The target is the blue (type 1) copper domain-containing protein of an unclassified Roseateles, from a family best known for carrying electrons.

Target sequence: MSRSNFPALSLLLALLCAPAAWAHGNHVHAQRNAAGPFPVEQLEAGIPGNPRKMQRTWLLELGDDERFEPAQLSIPLGSTVRLVISNSGSRPHEWALGTPAALKAMAEERRQRGKPLEDSVHVFTIAPGDKEEVVWEFNRPGTLHMQCLDPAHAGKGQPGRILVQPKP

The binder is a minibinder of 68 residues.

Starting design: MYEFEDEDGNVLIILYRGSRRYYAQVYVKEDDDYVPAAYLRLSRDEFDDLVDRLRRRFRYRFRRFRRR

A model of the two together, with the target as the first chain:
Amino acid sequence: MSRSNFPALSLLLALLCAPAAWAHGNHVHAQRNAAGPFPVEQLEAGIPGNPRKMQRTWLLELGDDERFEPAQLSIPLGSTVRLVISNSGSRPHEWALGTPAALKAMAEERRQRGKPLEDSVHVFTIAPGDKEEVVWEFNRPGTLHMQCLDPAHAGKGQPGRILVQPKP
Amino acid sequence: MYEFEDEDGNVLIILYRGSRRYYAQVYVKEDDDYVPAAYLRLSRDEFDDLVDRLRRRFRYRFRRFRRR
């Protein structure tokens, strides 16, 4: 057995999970379940990026009209960028990033569940007046979308668009 | 930003402060490269607790650099 990933991964999981046993009767222990860890895998939309390699920050606003400002980003293939999404509206937004096909599938799953999808690296809820961020590596070319998955918001706006293209 | 690495260099953890929360990214070594494995969104208290735990068990690498 090499000393590769197995023992180190077990130690890491223990470190990440230990806060759940912390019971001093305040909000700290309840927040552990929302913190992750979220598994990371390569998606058609990309993968969480290394914050040391961040090249740019995009500030995105999403309001009650279900529209992003700016509505479209152009990102060079292979870039790692920071997306900061502000909810300027009065209702929560269930933000998700993916290919158009993946978002269609996620929206269908959301309707079937009757409640928000589980949080992940590319799916999360942003409270009214609040923001959230993700550092993302766009390592797959094509067109990606961003949108709120809440069925009550369906049909009111247009998804945000991210064009991922090789440099000329 | 904090960087922790286990003794054998098989796990790298990068922890940083973001615009709203604190974050941690976990990498595992595969074929001489670090591959992303897990992601965490942390409150300040969770971040401080995690840093304290990592300092006890991992090689601490502190690196401060300024963004332009």

How does the starting design sit? Its first strands lie near the target's Pro51 and Arg52, where binder Glu3 forms a salt bridge with Arg52. The loop after strand 2 faces an acidic stretch of the target: binder Arg20 pairs with Asp130 and binder Arg21 with Glu132. Strand 4 runs beside the target's 35-40 segment, sharing backbone hydrogen bonds through binder Ala37, Tyr39 and Arg41. Helix 1 turns Leu50, Arg53 and Arg57 towards the target's Leu16, Pro19 and Leu15.

All effects here, like the structures, come from computed interface predictions, not from experiment. Each mutant is compared with the incumbent, the best design so far, and takes its place only if it is predicted to be better.

## N10E/A38Y

True or false: N10E/A38Y would cost the binder some of its predicted binding to the target.

Result: False; it is predicted to gain binding, and it becomes the incumbent. Residue 10 is in the loop between strands 1 and 2, where Asn10 makes only slight contact with the target's Asn5; Glu10 lies against the target's Phe6. Residue 38 is on strand 4. Ala38 hardly reaches the target, while Tyr38 covers Leu13, Pro37 and Pro39. A large aromatic ring plausibly suits this greasy, proline-rich surface better than a methyl group, but the two replacements come together and their shares cannot be separated.

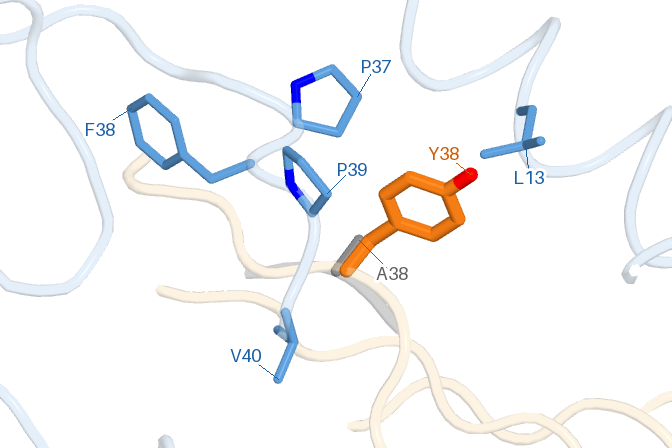
Close-up of A38Y, with the old side chain gray, the new one orange, and the target's Leu13, Pro37, Phe38, Pro39 and Val40 blue. Only one of the repeated predictions is pictured each time, with dashes for its possible hydrogen bonds; some don't hold up in repeat predictions, and the text doesn't count them.

## E10I/R21Y/P36W

Does E10I/R21Y/P36W favour predicted binding or disfavour it?

Result: It disfavours it, by a large margin, and the incumbent stays. In the incumbent, loop residue Glu10 touches the target's Phe6, loop residue Arg21 forms a salt bridge with Glu132, and Pro36 on strand 4 rests against Val40 and Ile47. The mutant has no reliable modelled pose, so there are no new contacts to compare. Tyr21 cannot supply the positive charge that pairs with Glu132, which may contribute, but nothing here isolates any of the three replacements.

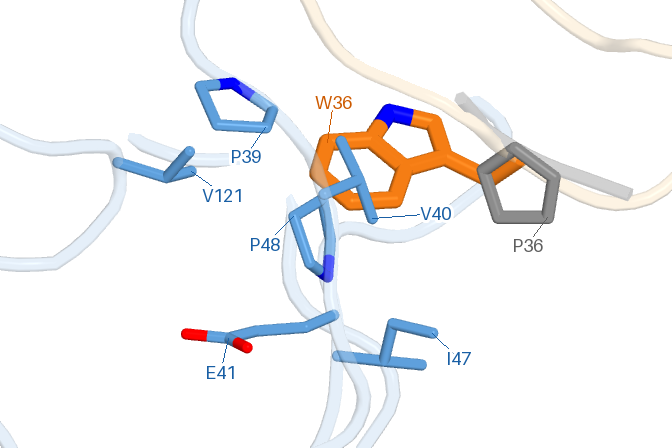
Close-up of P36W, laid onto the earlier design's pose, with the target's Pro39, Val40, Glu41, Ile47, Pro48 and Val121.

## E3Y/E46D

May I ask you to tell me whether the E3Y/E46D mutant is predicted to bind the target less or more avidly than the incumbent?

Result: About equally avidly, so the incumbent stays. On strand 1, Glu3 holds the target's Arg52 through a salt bridge; Tyr3 still lies against Arg52 and forms a hydrogen bond to it. On helix 1, Glu46 touches the target's Trp22, whereas the shorter Asp46 touches Ala34 instead. Binder Phe58 also loses its contact with the target's Leu12. A polar aromatic residue can probably stand in for the charge at position 3, though a small effect from either replacement could be masked by the other.

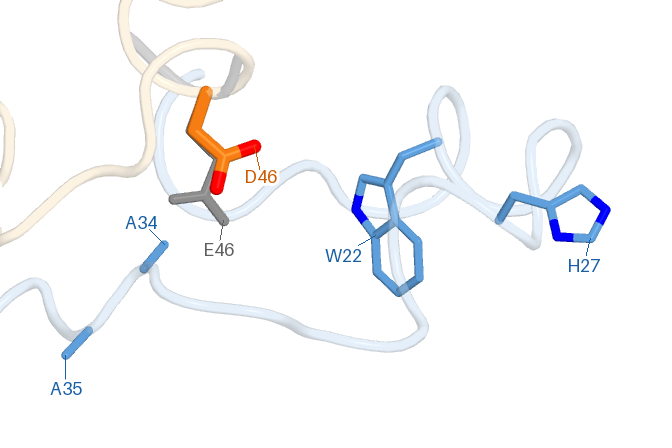
Close-up of E46D, with the target's Trp22, His27, Ala34 and Ala35.

## I13V/L54F

True or false: I13V/L54F would cost the binder some of its predicted binding to the target.

Result: False; predicted binding is retained at about the same level, and the incumbent stays. Residue 13, on strand 2, rests against the target's Leu12 as either Ile or Val. Residue 54, on helix 1, goes from slight contact as Leu to fuller contact with Leu12 and Leu15 as Phe. Elsewhere, binder Val11 and Phe58 lose contacts with Leu9 and Leu12, and binder Arg63 comes near the like-charged Arg52. These losses may offset what the larger ring gains.

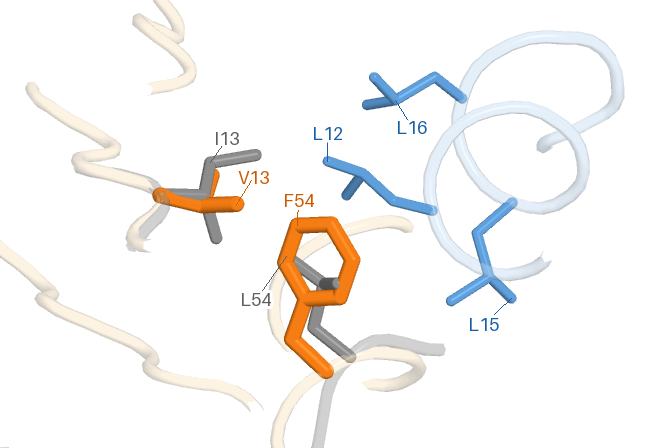
Close-up of L54F and I13V, with the target's Leu12, Leu15 and Leu16.

## Y38F

Does Y38F favour predicted binding or disfavour it?

Result: Neither, it seems; the mutant is predicted to be about level and the incumbent stays. This replacement on strand 4 removes only the hydroxyl group. Phe38 covers the same target residues as Tyr38: Leu13, Pro37 and Pro39. Binder Ile14 gains contact with Pro51, while binder Arg53 loses a hydrogen bond to the backbone of Leu15. As a single replacement, this suggests that the ring matters more here than its hydroxyl.

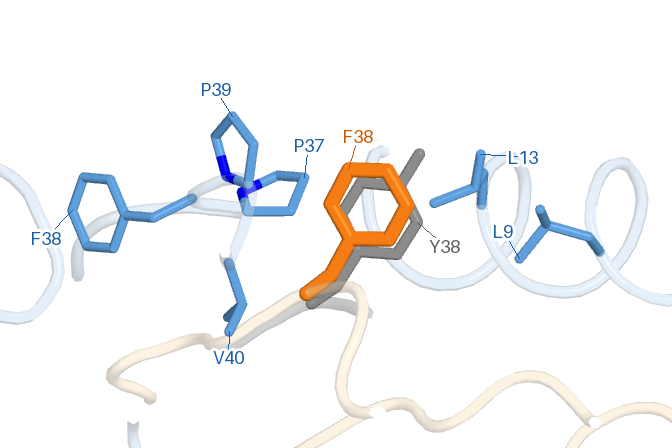
Close-up of Y38F, with the target's Leu9, Leu13, Pro37, Phe38, Pro39 and Val40.

## E10N/Y38L/E46Q

May I ask you to tell me whether the E10N/Y38L/E46Q mutant is predicted to bind the target less or more avidly than the incumbent?

Result: About equally avidly, and the incumbent stays. In the loop, Glu10 touches the target's Phe6, while Asn10 lies against Asn5 and its side chain forms a hydrogen bond to the backbone of Ser4. On strand 4, Leu38 keeps Leu13 and Pro37 but gives up Pro39. On helix 1, Gln46 stays against Trp22, as Glu46 does. A bulky aliphatic side chain appears able to fill much of the role of Tyr38, at least in this company.

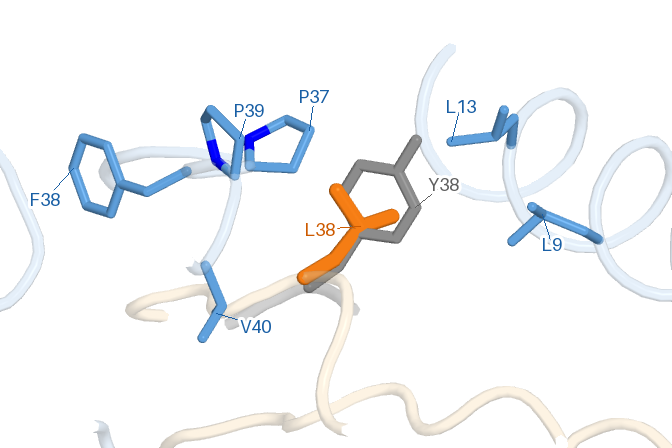
Close-up of Y38L, with the target's Leu9, Leu13, Pro37, Phe38, Pro39 and Val40.

## E10N/P36A/Y38A

True or false: E10N/P36A/Y38A would cost the binder some of its predicted binding to the target.

Result: True; a large loss is predicted, and the incumbent stays. Asn10 has no lasting contact in this model. On strand 4, Ala36 keeps the target's Val40 but loses Ile47, and Ala38 is left with only slight contact where Tyr38 covered Leu13, Pro37 and Pro39. Binder Asp6 and Val11 also lose their places on Ala8, and Val11 leaves Leu9. The loss of nonpolar bulk from two neighbouring strand positions is a likely cause, though the mutant does not say which one matters more.

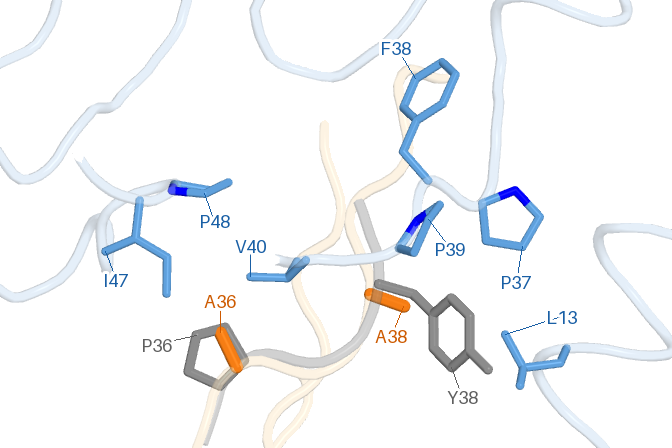
Close-up of Y38A and P36A, with the target's Leu13, Pro37, Phe38, Pro39, Val40, Ile47 and Pro48.

## Y38E

Does Y38E favour predicted binding or disfavour it?

Result: It disfavours it plainly, and the incumbent stays. On strand 4, Tyr38 covers the target's Leu13, Pro37 and Pro39; Glu38 leaves all three and touches Leu9 instead. Binder Asp6, Val11 and Val28 lose contacts with Ala8 or Leu9, although binder Tyr39 gains one with Phe38. With only one replacement, the result belongs to position 38: a charged side chain is probably a poor match for this nonpolar patch.

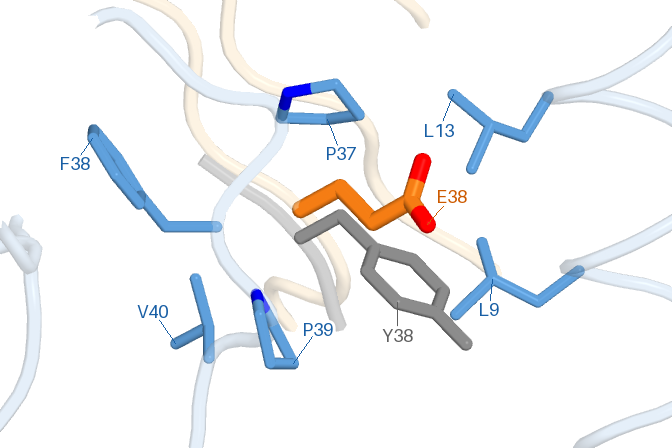
Close-up of Y38E, with the target's Leu9, Leu13, Pro37, Phe38, Pro39 and Val40.

## E3L

May I ask you to tell me whether the E3L mutant is predicted to bind the target less or more avidly than the incumbent?

Result: About equally avidly, and the incumbent stays. On strand 1, Glu3 both lies against the target's Arg52 and forms a salt bridge with it. Leu3 keeps the contact but cannot keep the salt bridge. Binder Ile14 gains contact with Pro51, while Val11 and Phe58 lose contacts with Leu9 and Leu11. In this pose, the charge pair at position 3 seems to add little that Leu cannot replace.

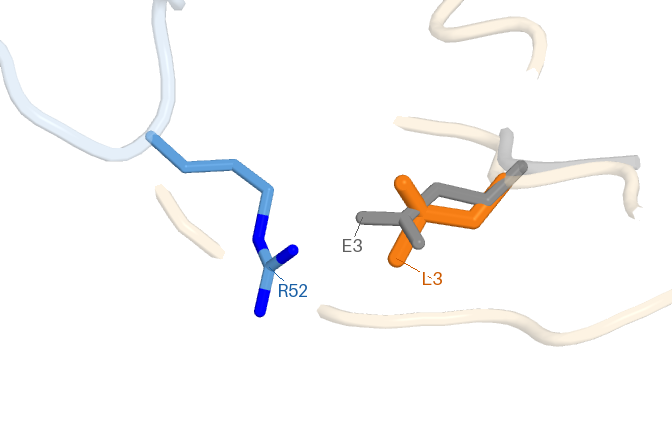
Close-up of E3L, with the target's Arg52.

## P36R/R41V/E46L

True or false: P36R/R41V/E46L would cost the binder some of its predicted binding to the target.

Result: True; a large loss is predicted, and the incumbent stays. On strand 4, Pro36 rests against the target's Val40 and Ile47. Nearby, Arg41 forms a salt bridge with Glu132, and its side chain makes hydrogen bonds to the backbone of Ser120 and Val121. On helix 1, Glu46 touches Trp22. The mutant has no reliable modelled pose, so its new contacts are unknown. Val41 cannot make the polar side-chain contacts of Arg41, a plausible part of the loss, but the three replacements remain entangled.

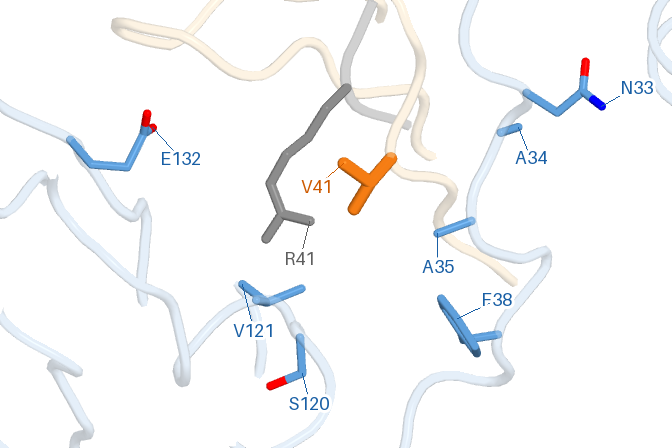
Close-up of R41V, with the target's Asn33, Ala34, Ala35, Phe38, Ser120, Val121 and Glu132.

## D45K

Does D45K favour predicted binding or disfavour it?

Result: Neither, it seems; the incumbent stays. Residue 45 is on helix 1, and neither Asp45 nor Lys45 has a lasting contact with the target. Even a full reversal of charge leaves the prediction about where it was, as might be expected of a side chain that takes no steady part in the interface.

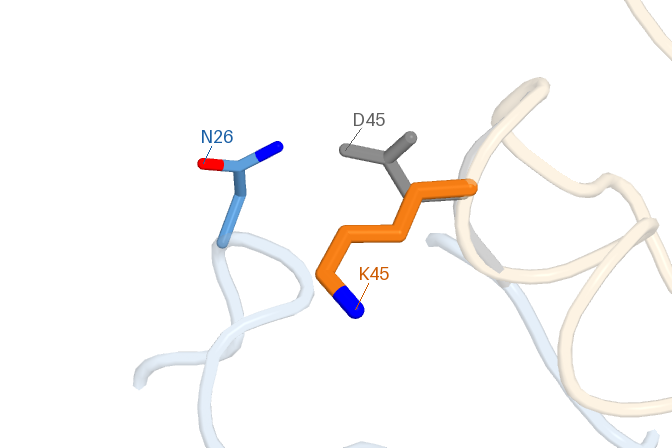
Close-up of D45K, with the target's Asn26.

## D45G/E46Q

May I ask you to tell me whether the D45G/E46Q mutant is predicted to bind the target less or more avidly than the incumbent?

Result: About equally avidly, and the incumbent stays. Both replacements are on helix 1. Gly45, like Asp45, has no lasting contact, and Gln46 remains against the target's Trp22, as Glu46 does. Binder Tyr39 gains contact with Phe38, while Val11 and Val28 leave Leu9 and Tyr38 leaves Leu13. The contact with Trp22 evidently does not need a negative charge at position 46.

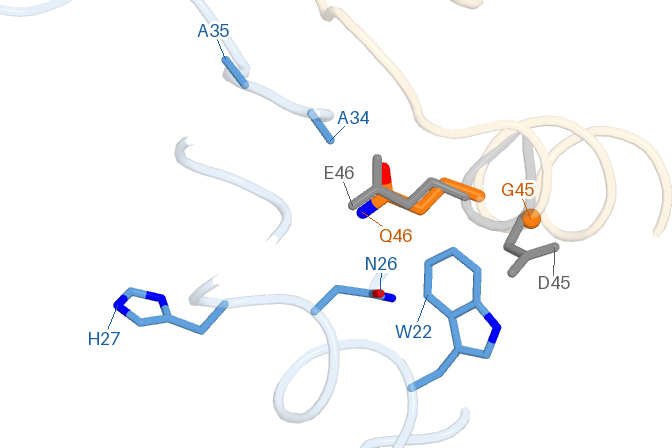
Close-up of E46Q and D45G, with the target's Trp22, Asn26, His27, Ala34 and Ala35.

## L40R/R57K

True or false: L40R/R57K would cost the binder some of its predicted binding to the target.

Result: False; predicted binding is retained at about the same level, and the incumbent stays. On strand 4, Leu40 rests against the target's Leu16 and Pro37. Arg40 reaches Pro19, Gly36 and Pro37, and its side chain forms a hydrogen bond to the backbone of Leu16. On helix 1, Lys57 keeps the contact with Leu11 that Arg57 makes. Binder Leu50 and Tyr38 lose contacts with Leu16 and Pro37. The long, polar Arg40 may exchange one kind of contact for another at little net cost.

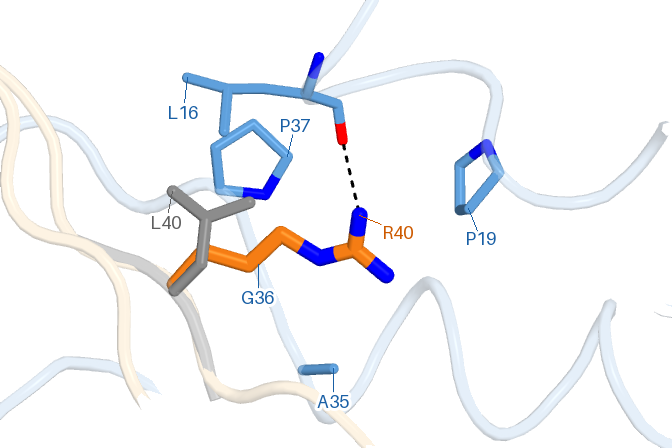
Close-up of L40R, with the target's Leu16, Pro19, Ala35, Gly36 and Pro37.

## S19R

Does S19R favour predicted binding or disfavour it?

Result: Neither, it seems; the incumbent stays. Residue 19 is in the loop after strand 2. The binder's backbone there keeps its hydrogen bond to the target's Glu133, but the side-chain hydrogen bond made by Ser19 is gone. Arg19 rests against Val84 and sits near Arg82 and Lys131, which carry the same positive charge. That repulsion may cancel whatever the longer side chain gains.

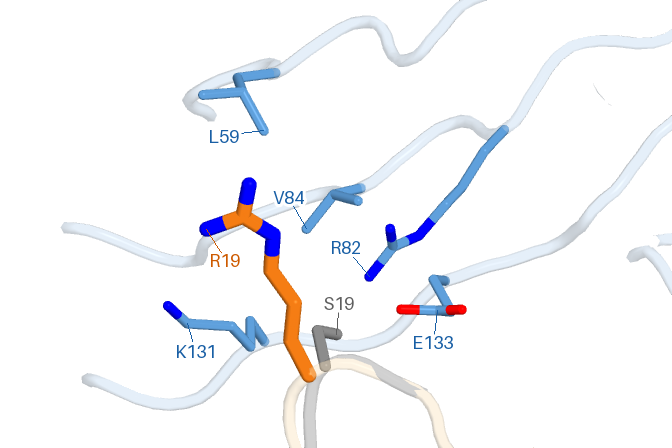
Close-up of S19R, with the target's Leu59, Arg82, Val84, Lys131 and Glu133.

## Y23R

May I ask you to tell me whether the Y23R mutant is predicted to bind the target less or more avidly than the incumbent?

Result: More avidly, and it becomes the incumbent. On strand 3, Tyr23 forms a hydrogen bond to the target's Glu132 and lies against Glu133; the side chain of Arg23 forms a hydrogen bond to the backbone of Glu133. The whole pose shifts. Binder Glu5 gains a salt bridge with Arg52, Leu12 touches Arg52 and Ile14 touches Pro51, while Met1 and Tyr16 lose contacts with Arg52 and Pro51. A positive charge plausibly suits this acidic strand, although no salt bridge from Arg23 is modelled and the shift may account for part of the gain.

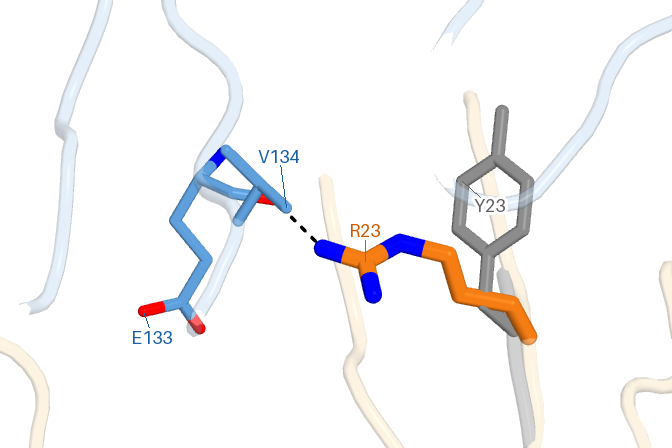
Close-up of Y23R, with the old binder laid onto the new pose, and the target's Glu133 and Val134.

## E5Q/I14L/R23H

True or false: E5Q/I14L/R23H would cost the binder some of its predicted binding to the target.

Result: True; a large loss is predicted, and the incumbent stays. On strand 1, Glu5 forms a salt bridge with the target's Arg52, while uncharged Gln5 has no lasting contact. On strand 2, Leu14 still touches Pro51, as Ile14 does. On strand 3, His23 lies against Glu133 and forms a hydrogen bond to it, in place of Arg23's bond to the backbone there. The pose shifts again, and Met1 and Tyr16 regain contacts with Arg52 and Pro51. The lost charge pair at position 5 may matter, but the replacements are not separated.

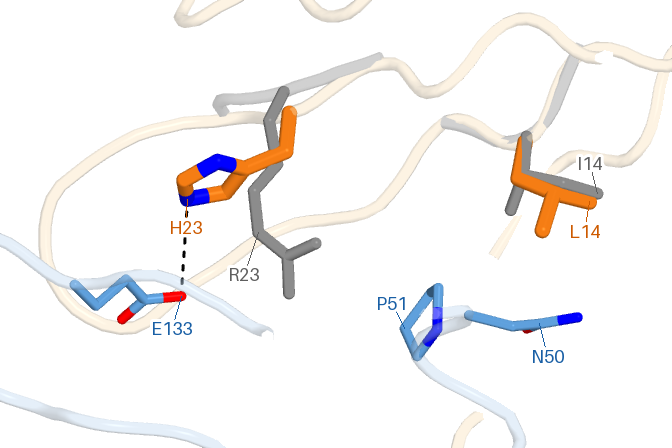
Close-up of R23H and I14L, with the old binder laid onto the new pose, and the target's Asn50, Pro51 and Glu133.

## R41K/R53E

Does R41K/R53E favour predicted binding or disfavour it?

Result: Neither, it seems; the incumbent stays. On strand 4, Lys41 keeps the salt bridge with the target's Glu118 and the contacts with Phe38 and Asp119, but loses Arg41's side-chain hydrogen bonds to the backbone of Ala34 and Asp119. On helix 1, Glu53 still rests against Leu15, as Arg53 does. Binder Leu50 gains Leu12, while Asp6, Glu10 and Val26 lose contacts. Keeping a positive charge at position 41 may be what preserves most of its value.

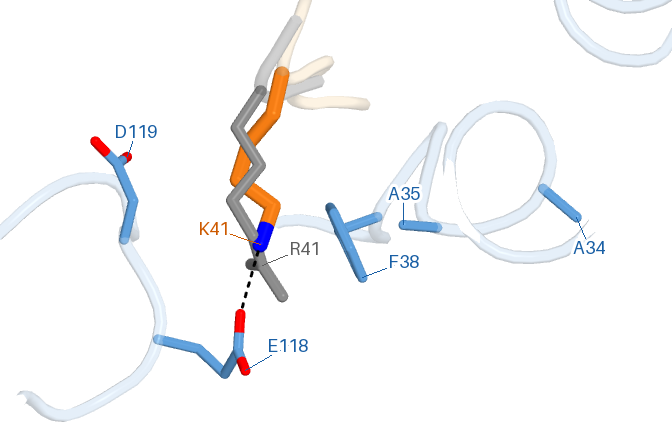
Close-up of R41K, with the target's Ala34, Ala35, Phe38, Glu118 and Asp119.

## L12M/V51A/R63Y

May I ask you to tell me whether the L12M/V51A/R63Y mutant is predicted to bind the target less or more avidly than the incumbent?

Result: More avidly, and it becomes the incumbent. On strand 2, Met12 stays against the target's Arg52, as Leu12 does. On helix 1, neither Val51 nor Ala51 has a lasting contact. The clearest change is on strand 5, where Arg63 makes only slight contact with Pro51 and Arg52, and Tyr63 settles against Pro51. Removing a positive charge from beside Arg52 and adding a ring beside a proline plausibly helps, but the three replacements are not tested apart.

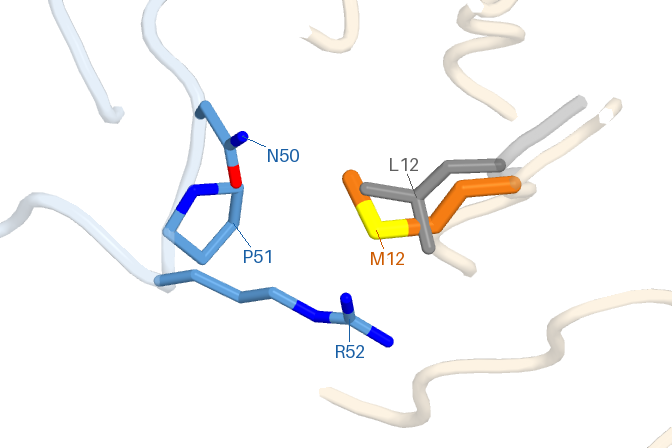
Close-up of L12M, with the target's Asn50, Pro51 and Arg52.

## E3I/Q25A

True or false: E3I/Q25A would cost the binder some of its predicted binding to the target.

Result: True; a plain loss is predicted, and the incumbent stays. On strand 1, Glu3 forms a salt bridge with the target's Arg52, while Ile3 makes only slight contact with Pro51. On strand 3, Gln25 rests against Pro48, and Ala25 is too short to keep a lasting contact. Binder Met12, Tyr16 and Glu46 also lose contacts with Arg52, Val135 and Trp22. Both sites lose something, so the blame cannot be divided.

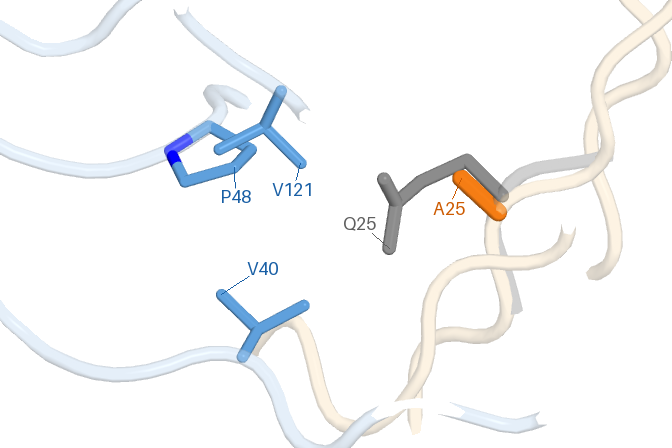
Close-up of Q25A, with the target's Pro48, Val40 and Val121.

## The final design

Which design is the best overall? It is the L12M/V51A/R63Y mutant, which also carries N10E, A38Y and Y23R. It is predicted to be far better than the starting design, and its modelled interface is a confident one. Whether it really binds is unknown.

Final design: MYEFEDEDGEVMIILYRGSRRYRAQVYVKEDDDYVPAYYLRLSRDEFDDLADRLRRRFRYRFYRFRRR

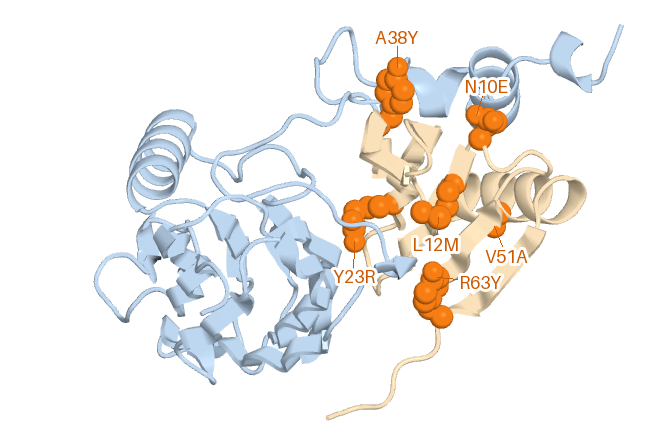
The whole final complex, with the target pale blue, the binder pale orange, and the side chains that differ from the start shown as orange spheres.

## What this target wants from a binder

Which positions carry the interface? The clearest is binder residue 38, facing the target's Leu13 and Pro37-Pro39. The predictions favor a bulky nonpolar or aromatic side chain: Tyr and Phe rank alike, and Leu holds up in a combination. Glu is predicted to be worse on its own, and Ala appears in a mutant with a large loss. Beside it, Pro36 rests against Val40 and Ile47. Ala, Arg and Trp there all occur in mutants predicted to be far worse, always with other replacements, so keeping Pro is prudent rather than proven.

What suits the acidic side, around the target's Glu118, Asp130, Glu132 and Glu133? Positive charge, it seems. Arg23 is predicted to improve on Tyr23 by itself, and Arg20 and Arg21 form salt bridges in the final model. At position 41, Lys is tolerated alongside R53E, while Val appears in a mutant with a large loss. Position 19 gains nothing from Arg, perhaps because the target's Arg82 and Lys131 are close by.

What suits the target's Arg52 and Pro51? Negative charge at binder positions 3 and 5 gives salt bridges with Arg52 in the final model. Yet Tyr and Leu at position 3 are tolerated in the earlier pose, so the need for charge there is uncertain, and the evidence at position 5 comes from a combined mutant. Tyr63 beside Pro51 is part of a favoured set.

Where is there freedom? Position 45 has no lasting contact and tolerates Lys or Gly. Position 46 tolerates Gln and Asp, and position 40 accepts Arg in place of Leu.

What is best avoided? The predictions advise against putting charge or too little bulk at position 38, and against giving up several established contacts at once.